A binder for this site has to fit a surface that mixes charge with hydrophobic bulk: one helix presents arginines and a glutamate alongside a proline and a tryptophan, with a short strand nearby. The target is a pyridoxamine 5'-phosphate oxidase family protein from Actinomycetota, possibly a single domain of it, and the binder is a 77-residue minibinder. All structures and binding effects here are model predictions, not experimental findings.

Target sequence: MPKPHELDLPTCERLLWRGAFGRVGMVSPRGPEIVPVNYAVHGQAVLVHTAADGILARHANGADLVFEVDAVDHDYWRGFSVVARGRGELLDSLPEGATPPRAWAGGERRQVLRIAWSELTGRAVGRATGLETLLPVHRAFG

Starting binder sequence: RTVEEIQDEEVDKAAERMKDDKDKALLKKTFADFKKKHGDNMKMDEMMSKLLKNMNKFTKEEREVVLDAMDAMEAKQ

Computed backbone of the complex, before any changes:
């Protein structure tokens, strides 16, 4: 079984730009939380639509957050994980020029959670080239 | 092949896939400005970082084209 190795920063950024679905990690009063989300990248930040009454809207503003995207191909023992760490900021609207994350069901009022990463890391198993091909399902739903 | 030759080829391929002439020009100008600044000392990862900084200026469809070009450059160096 191949051992994990680090991805360089540009590779982590390209993989983030390719994906559309991931998860936010945070701490809430009940402890650790993992929230699956559709996302988009804008500049050096992850953007997520959050429901006004959801756990991200209640707890993510000003909190230390982690965001993660991964993909695995079991047939070839290949996979990657990219982790972005940063402080959450709730916004009233998308920044100029941003592509919105995939929308929730229509008609809901939503805020935008922005995670400007201060740290971006990635690890992969197996061949480092062509990792983006592991994400076609995520792009199909994006 | 040199780094510059690989970059030129992939930039030309990407530009041909774009429909918007302003965005073709943005892609080519980004690369040309980088070549002018660095000359023969071009490094692949510095070029990729420049393209990533301009990514928000492309449409969603065009971003996939730019990402394809970056991945091809990485594979061929």
């Amino acid at each position: 079984m191949p051992k994990p190795h680090e991805l360089d920063l540009p590779t982590c950024e390209r993989l983030l730009w390719r994906g559309a679905f991931g998860r936010v990690g945070m701490v809430s009063p009940r402890g650790p939380e993992i929230v699956p989300v559709n996302y988009a990248v804008h500049g050096q930040a992850v953007l997520v639509h959050t429901a006004a009454d959801g756990i991200l809207a209640r707890h993510a503003n000003g909190a230390d957050l982690v965001f993660e995207v991964d993909a695995v191909d079991h047939d070839y023992w290949r996979g990657f994980s990219v982790v972005a760490r940063g402080r959450g900021e709730l916004l009233d609207s998308l920044p100029e020029g941003a592509t919105p994350p995939r929308a929730w069901a229509g008609g809901e009022r939503r805020q935008v959670l922005r995670i400007a990463w201060s740290e971006l890391t990635g690890r992969a198993v197996g061949r480092a080239t062509g990792l983006e091909t592991l994400l076609p399902v995520h792009r199909a739903f994006g | 092949r040199t780094v510059e030759e690989i970059q030129d080829e992939e930039v030309d391929k990407a530009a041909e896939r774009m429909k918007d002439d302003k965005d073709k020009a943005l892609l080519k100008k980004t690369f040309a400005d980088f070549k002018k600044k660095h000359g023969d000392n071009m490094k692949m990862d510095e070029m990729m970082s420049k393209l990533l900084k301009n990514m928000n200026k492309f449409t969603k469809e065009e971003r996939e084209v730019v990402l394809d070009a970056m991945d091809a450059m990485e594979a061929k160096q």

The binder initially engages through helices 3 and 4. Its L52 rests against target P10 and E13, while its M55, N56, R63 and L67 gather around target W17. Binder E64, D68 and D71 form salt bridges with target R18, and D71 also reaches target R14. Each trial makes replacements in the parent sequence, meaning the best design up to that point.

Trial 1 is M48Q/R63Q/A69M, and with these replacements binding is expected to increase relative to the parent sequence. In helix 3, M48 only grazes target R14, whereas Q48 lies against target P10 and R14 and hydrogen bonds to E13, R14 and the P10 backbone. Binder L52 trades target P10 for W17. In helix 4, Q63 gives up the arginine's hydrogen bond to target T99, and position 69 stays off the interface. An amide that both donates and accepts hydrogen bonds plausibly suits the mixed charges facing position 48, though its effect is not isolated. All three replacements carry forward.

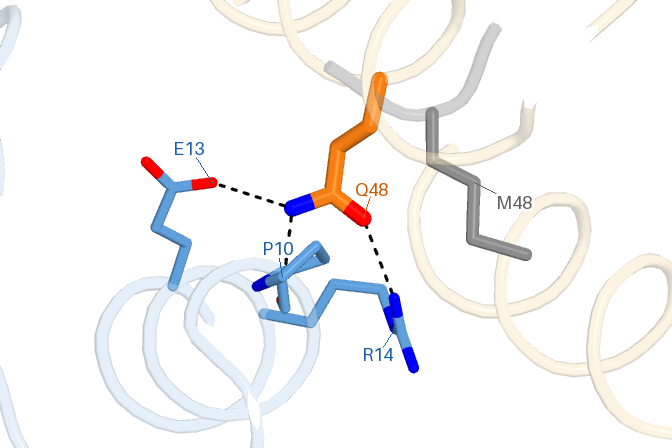
M48Q beside target P10, E13 and R14, with the old side chain gray, the new one orange and target residues blue. Throughout, dashed lines are the polar contacts of just the one model drawn; only those that persist from model to model count as bonds in the text.

Carrying M44Y/Q48W, the trial 2 binder forms a predicted interaction far weaker than that of the parent sequence. Y44 in helix 3 gains a hydrogen bond to target R14. W48 spreads across target P10, E13, R14 and W17, but keeps only the hydrogen bond to E13. Binder L52 loses target E13 and binder M70 loses target R14, suggesting that the large rings displace their neighbors.

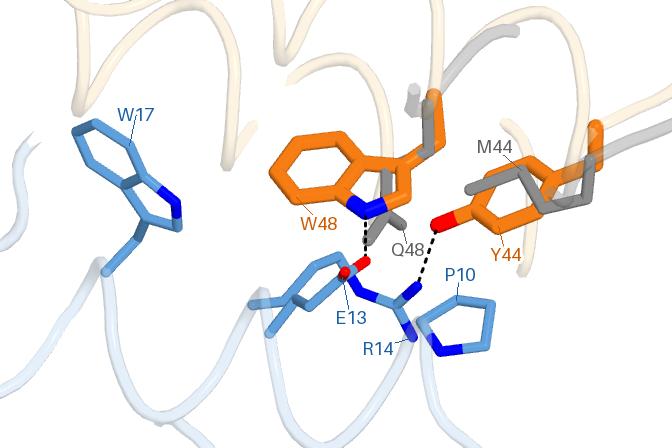
Q48W and M44Y with target P10, E13, R14 and W17.

In trial 3, N56T/E64K/D68W, modelled binding suffers badly, and the binder cannot be placed reliably. In the parent, N56 of helix 3 sits against target W17 and H42 and hydrogen bonds to H42 and the backbone of V41 and G43. Shorter, branched threonine may not reach those partners. The other replacements remove salt bridges to target R18, so several causes are possible.

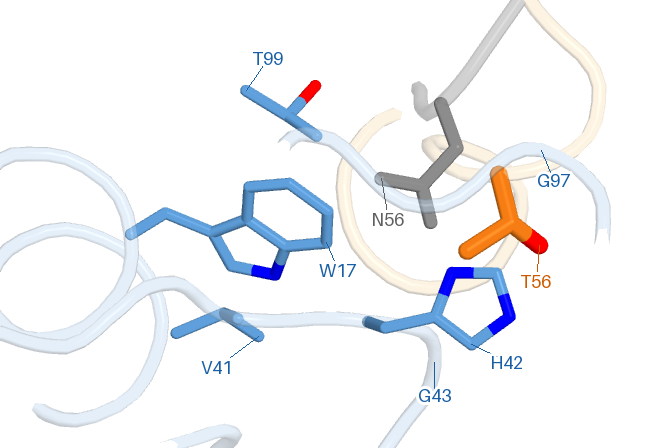
N56T with target W17, V41, H42, G43, G97 and T99.

Incorporating L67A/E74Q in trial 4 is predicted to reduce affinity sharply, leaving no dependable bound arrangement. Binder L67 normally lies among target R14, W17 and R18, where alanine would offer little to the indole ring and the arginines' aliphatic stems. Glutamine at 74, also in helix 4, cannot keep the parent's salt bridge to target R14.

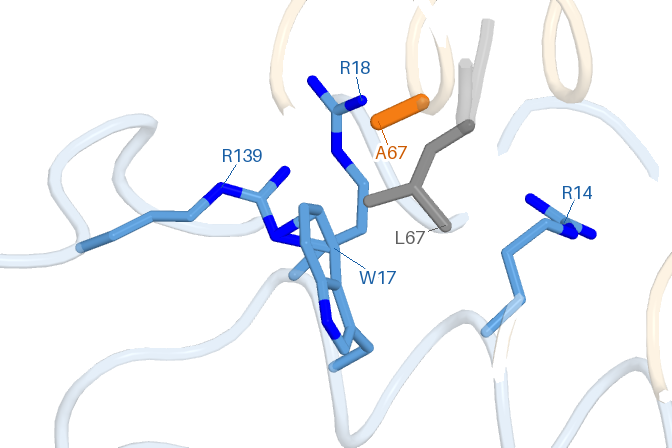
L67A with target R14, W17, R18 and R139.

Trial 5 gives the Q48E/E64A variant, which is predicted to bind much worse. E48 still touches target P10 and forms a salt bridge with R14, but the glutamine's hydrogen bonds to E13 and the P10 backbone disappear, as expected for a carboxylate with no hydrogen to donate. A64 loses the bridge to target R18, and binder D45 now sits near the like-charged target D8.

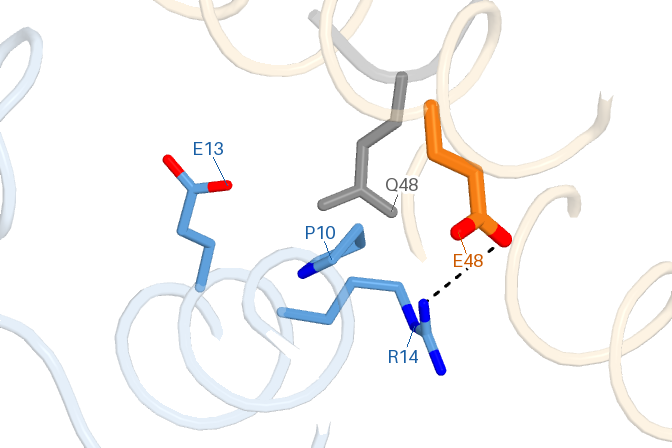
Q48E with target P10, E13 and R14.

In trial 6, the computed interaction between the target and the D45S/Q48L/E64K variant suffers heavily. S45 in helix 3 settles closer to target P10, but L48 merely brushes P10 and R14 and cannot hydrogen bond through its side chain. K64 finds no lasting partner, and binder L52 leaves target W17. The result is consistent with position 48 needing a polar group, although the accompanying replacements prevent a clean test.

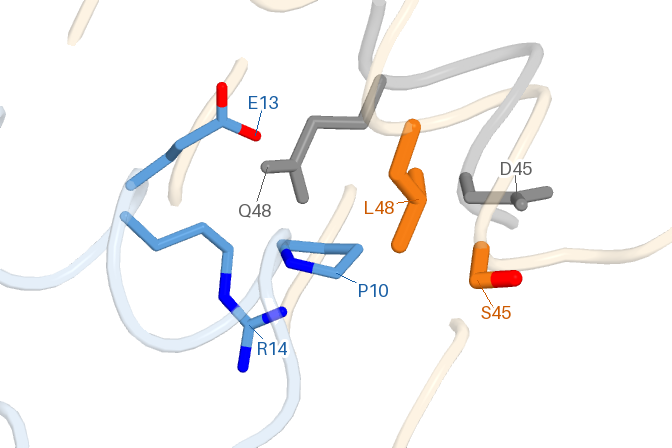
Q48L and D45S with target P10, E13 and R14.

With E64L/E74N in trial 7, binding is expected to fall well below that of the parent sequence. Salt bridges to target R18 and R14 are lost: L64 makes no stable contact, and N74 only skims target R14 and T129. Binder Q48, though unchanged, loses its packing against target P10 and R14 and its backbone hydrogen bond. Replacements in helix 4 thus appear able to unsettle helix 3.

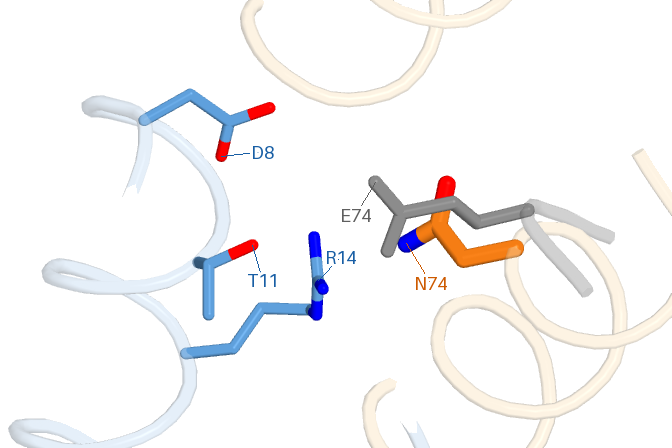
E74N with target D8, T11 and R14.

Carrying M55I/K60L/E64Q, the trial 8 binder is predicted to interact far more weakly than the parent sequence, and its placement is uncertain. In the parent, M55 lies against target W17, K60 in helix 4 lightly touches target W17 and G19, and E64 pairs with target R18. Branched isoleucine may follow the indole less well than flexible methionine, but the replacements cannot be separated.

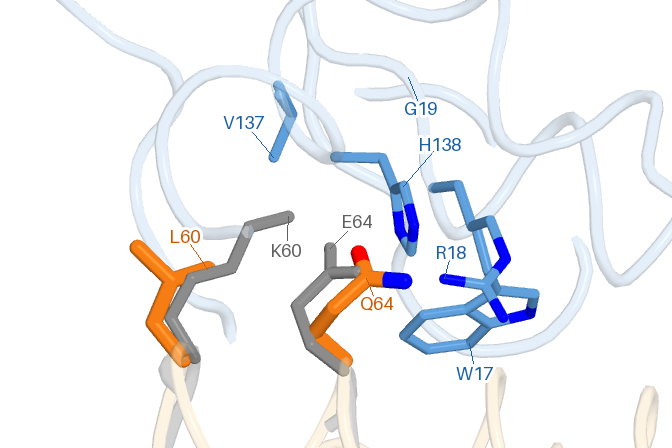
K60L and E64Q overlaid on the parent's pose, with target W17, R18, G19, V137 and H138.

For D45E/K60H in trial 9, predicted binding drops steeply. H60 trades the lysine's marginal contacts for packing against target T99. E45 reaches target P10 more fully but brings its negative charge near target D8. Binder L52 picks up target P10 and R14, while Q48 loses its bond to the P10 backbone. Repulsion and that lost bond may outweigh the added packing.

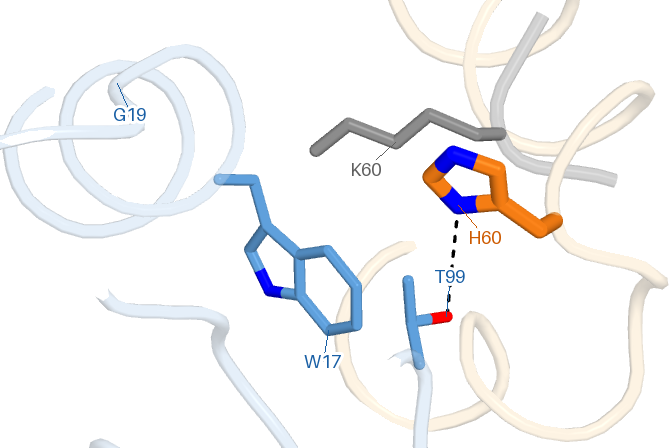
K60H with target W17, G19 and T99.

Incorporating D45F/E64A/D68P in trial 10 is expected to cut affinity severely, and no trustworthy complex emerges. A bulky ring replaces an aspartate that scarcely reaches target P10, and the salt bridges from binder positions 64 and 68 to target R18 are removed. Proline, which lacks a backbone NH, may also distort helix 4.

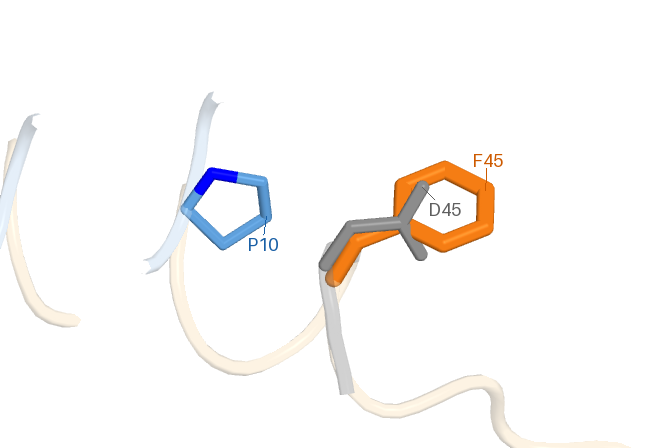
D45F overlaid on the parent's pose, beside target P10.

Trial 11 gives the K50V/E64I variant, which is predicted to bind better. Position 50 in helix 3 has no persistent target contact before or after. I64 exchanges the salt bridge to target R18 for packing against target H138, while binder D68 and D71 still pair with R18. The bridge from position 64 is therefore dispensable here, and its loss alone is unlikely to explain the earlier declines. Because the variant containing L64 fares poorly, hydrophobicity is not a sufficient explanation for this gain either. Both replacements join the parent sequence.

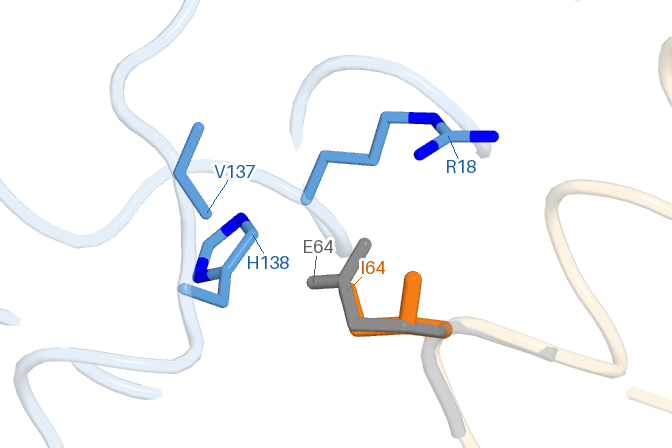
E64I with target R18, V137 and H138.

In trial 12, the modelled interaction with the L52K/N56H variant deteriorates greatly, with no reliable binding geometry. Lysine puts a charge where L52 covers target E13 and W17. Histidine can hydrogen bond, but its ring may not reproduce the fit of N56 against the backbone of target V41 and G43.

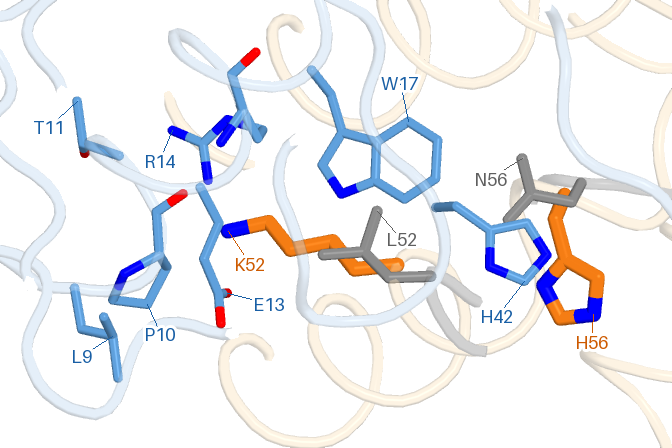
N56H and L52K overlaid on the parent's pose, with target L9, P10, T11, E13, R14, W17 and H42.

Once Q48A/D71Q is introduced in trial 13, binding is expected to decrease greatly, and the binder's position is unresolved. Alanine removes the side chain that hydrogen bonds to target E13, R14 and the P10 backbone. Neutralizing D71 removes salt bridges to target R14 and R18. Any relief of its repulsion with target E132 appears insufficient to compensate.

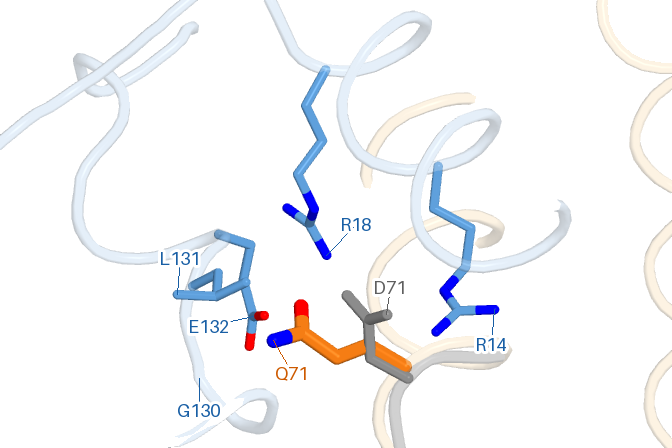
D71Q overlaid on the parent's pose, with target R14, R18, G130, L131 and E132.

Carrying Q7F/E74K, the trial 14 binder forms a stronger predicted interaction than the parent sequence. Position 7 in helix 1 stays clear of the target. E74 pairs with target R14 but lies near the acidic target D8, whereas K74 only lightly touches either. Relief of that repulsion could contribute, yet the variants containing Q74 and N74 also remove the charge and fare poorly, so the contacts do not settle the cause. Both replacements carry forward.

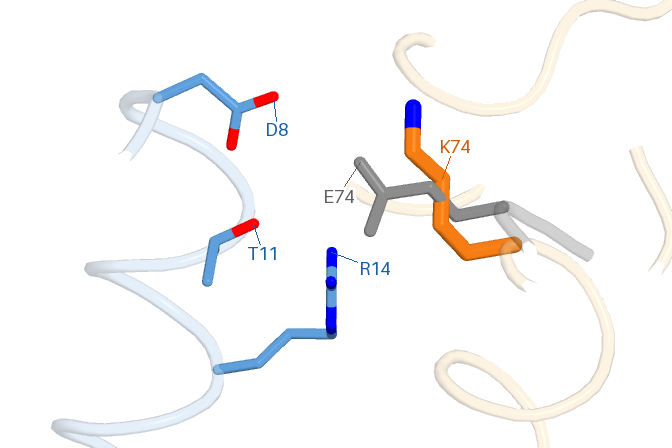
E74K with target D8, T11 and R14.

With R17F/N56V/Q63Y in trial 15, predicted binding suffers severely, and the complex is poorly defined. Binder R17 in helix 1 has no regular target contact in the parent, and Q63 is only marginally near target W17 and T99. The clearest chemical loss is at 56, where valine cannot hydrogen bond to the backbone of target V41 and G43.

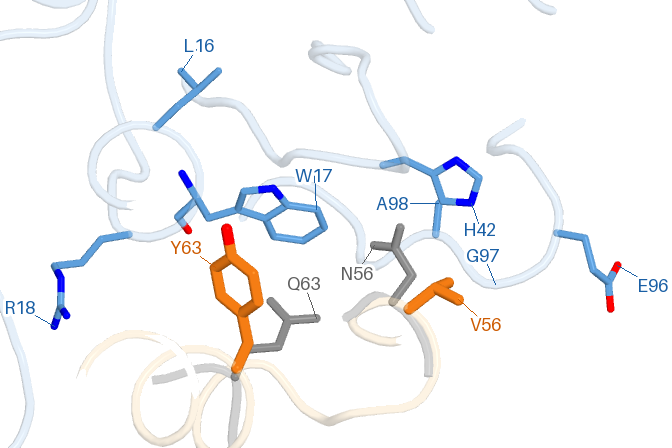
N56V and Q63Y overlaid on the parent's pose, with target L16, W17, R18, H42, E96, G97 and A98.

Incorporating L52Y/I64W in trial 16 is predicted to lower affinity greatly, with no convincing placement. In this parent, L52 fits against target E13 and W17, and I64 just brushes target R18. Large aromatic rings may crowd these positions, though that cannot be checked without a dependable structure.

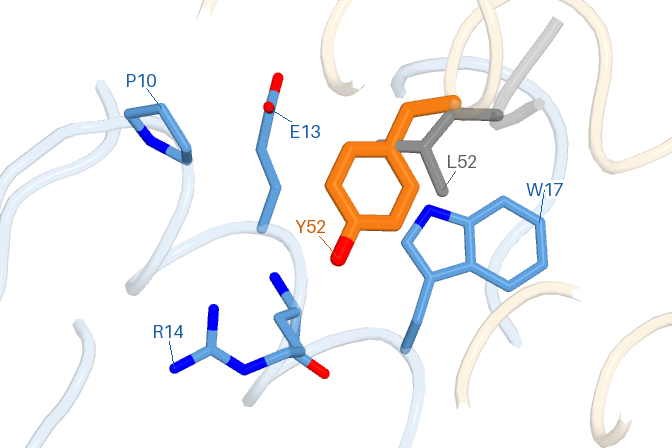
L52Y with target P10, E13, R14 and W17.

Trial 17 gives the D68Y/D71T variant, which is predicted to bind far worse and has no well-supported pose. With position 64 already neutral, these replacements remove the remaining carboxylates paired with target R18, along with the bridge from D71 to target R14. Hydroxyl groups are probably poor substitutes for those charges.

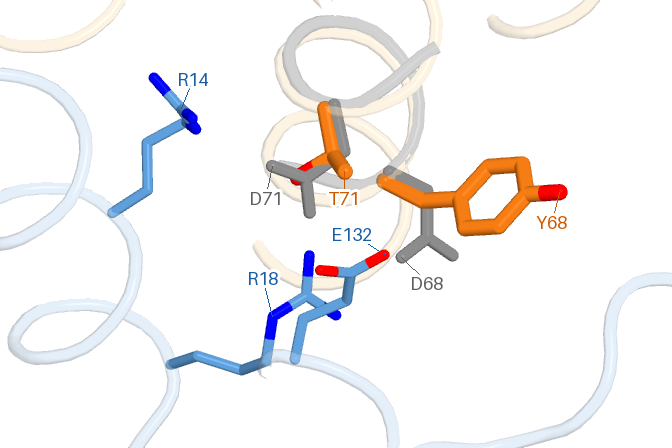
D71T and D68Y overlaid on the parent's pose, with target R14, R18 and E132.

The best design is the trial 14 variant, Q7F/M48Q/K50V/R63Q/E64I/A69M/E74K relative to the start. It is predicted to bind far better than the starting binder, and its interface is modelled with confidence.

Final binder sequence: RTVEEIFDEEVDKAAERMKDDKDKALLKKTFADFKKKHGDNMKMDEMQSVLLKNMNKFTKEEQIVVLDMMDAMKAKQ

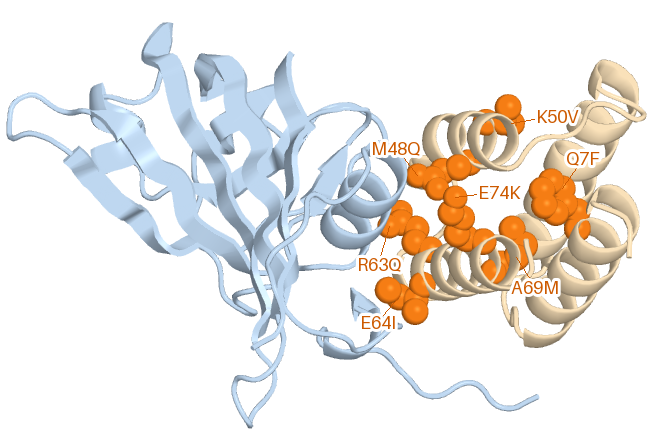
The final complex, with the target pale blue, the binder pale orange and side chains that differ from the start as orange spheres.

For this target, the predictions favor a nonpolar patch flanked by well-placed polar groups. Binder L52, M55 and L67 supply aliphatic surface around target W17, and L67 and M70 lie against target R14. Amides suit two positions in helix 3: Q48 hydrogen bonds to target E13, R14 and the P10 backbone, and N56 to the backbone of V41 and G43. Helix 4 is best served by carboxylates at 68 and 71 facing target R18, with D71 also reaching R14. Positions 64 and 74 need not be acidic, and the favored design has isoleucine and lysine there.

The predictions disfavor losing either amide, shrinking L67, neutralizing D68 or D71, placing large aromatics at 48 or 52, and extending an acid toward target D8. Every trial combines replacements, so these position-level preferences remain inferences.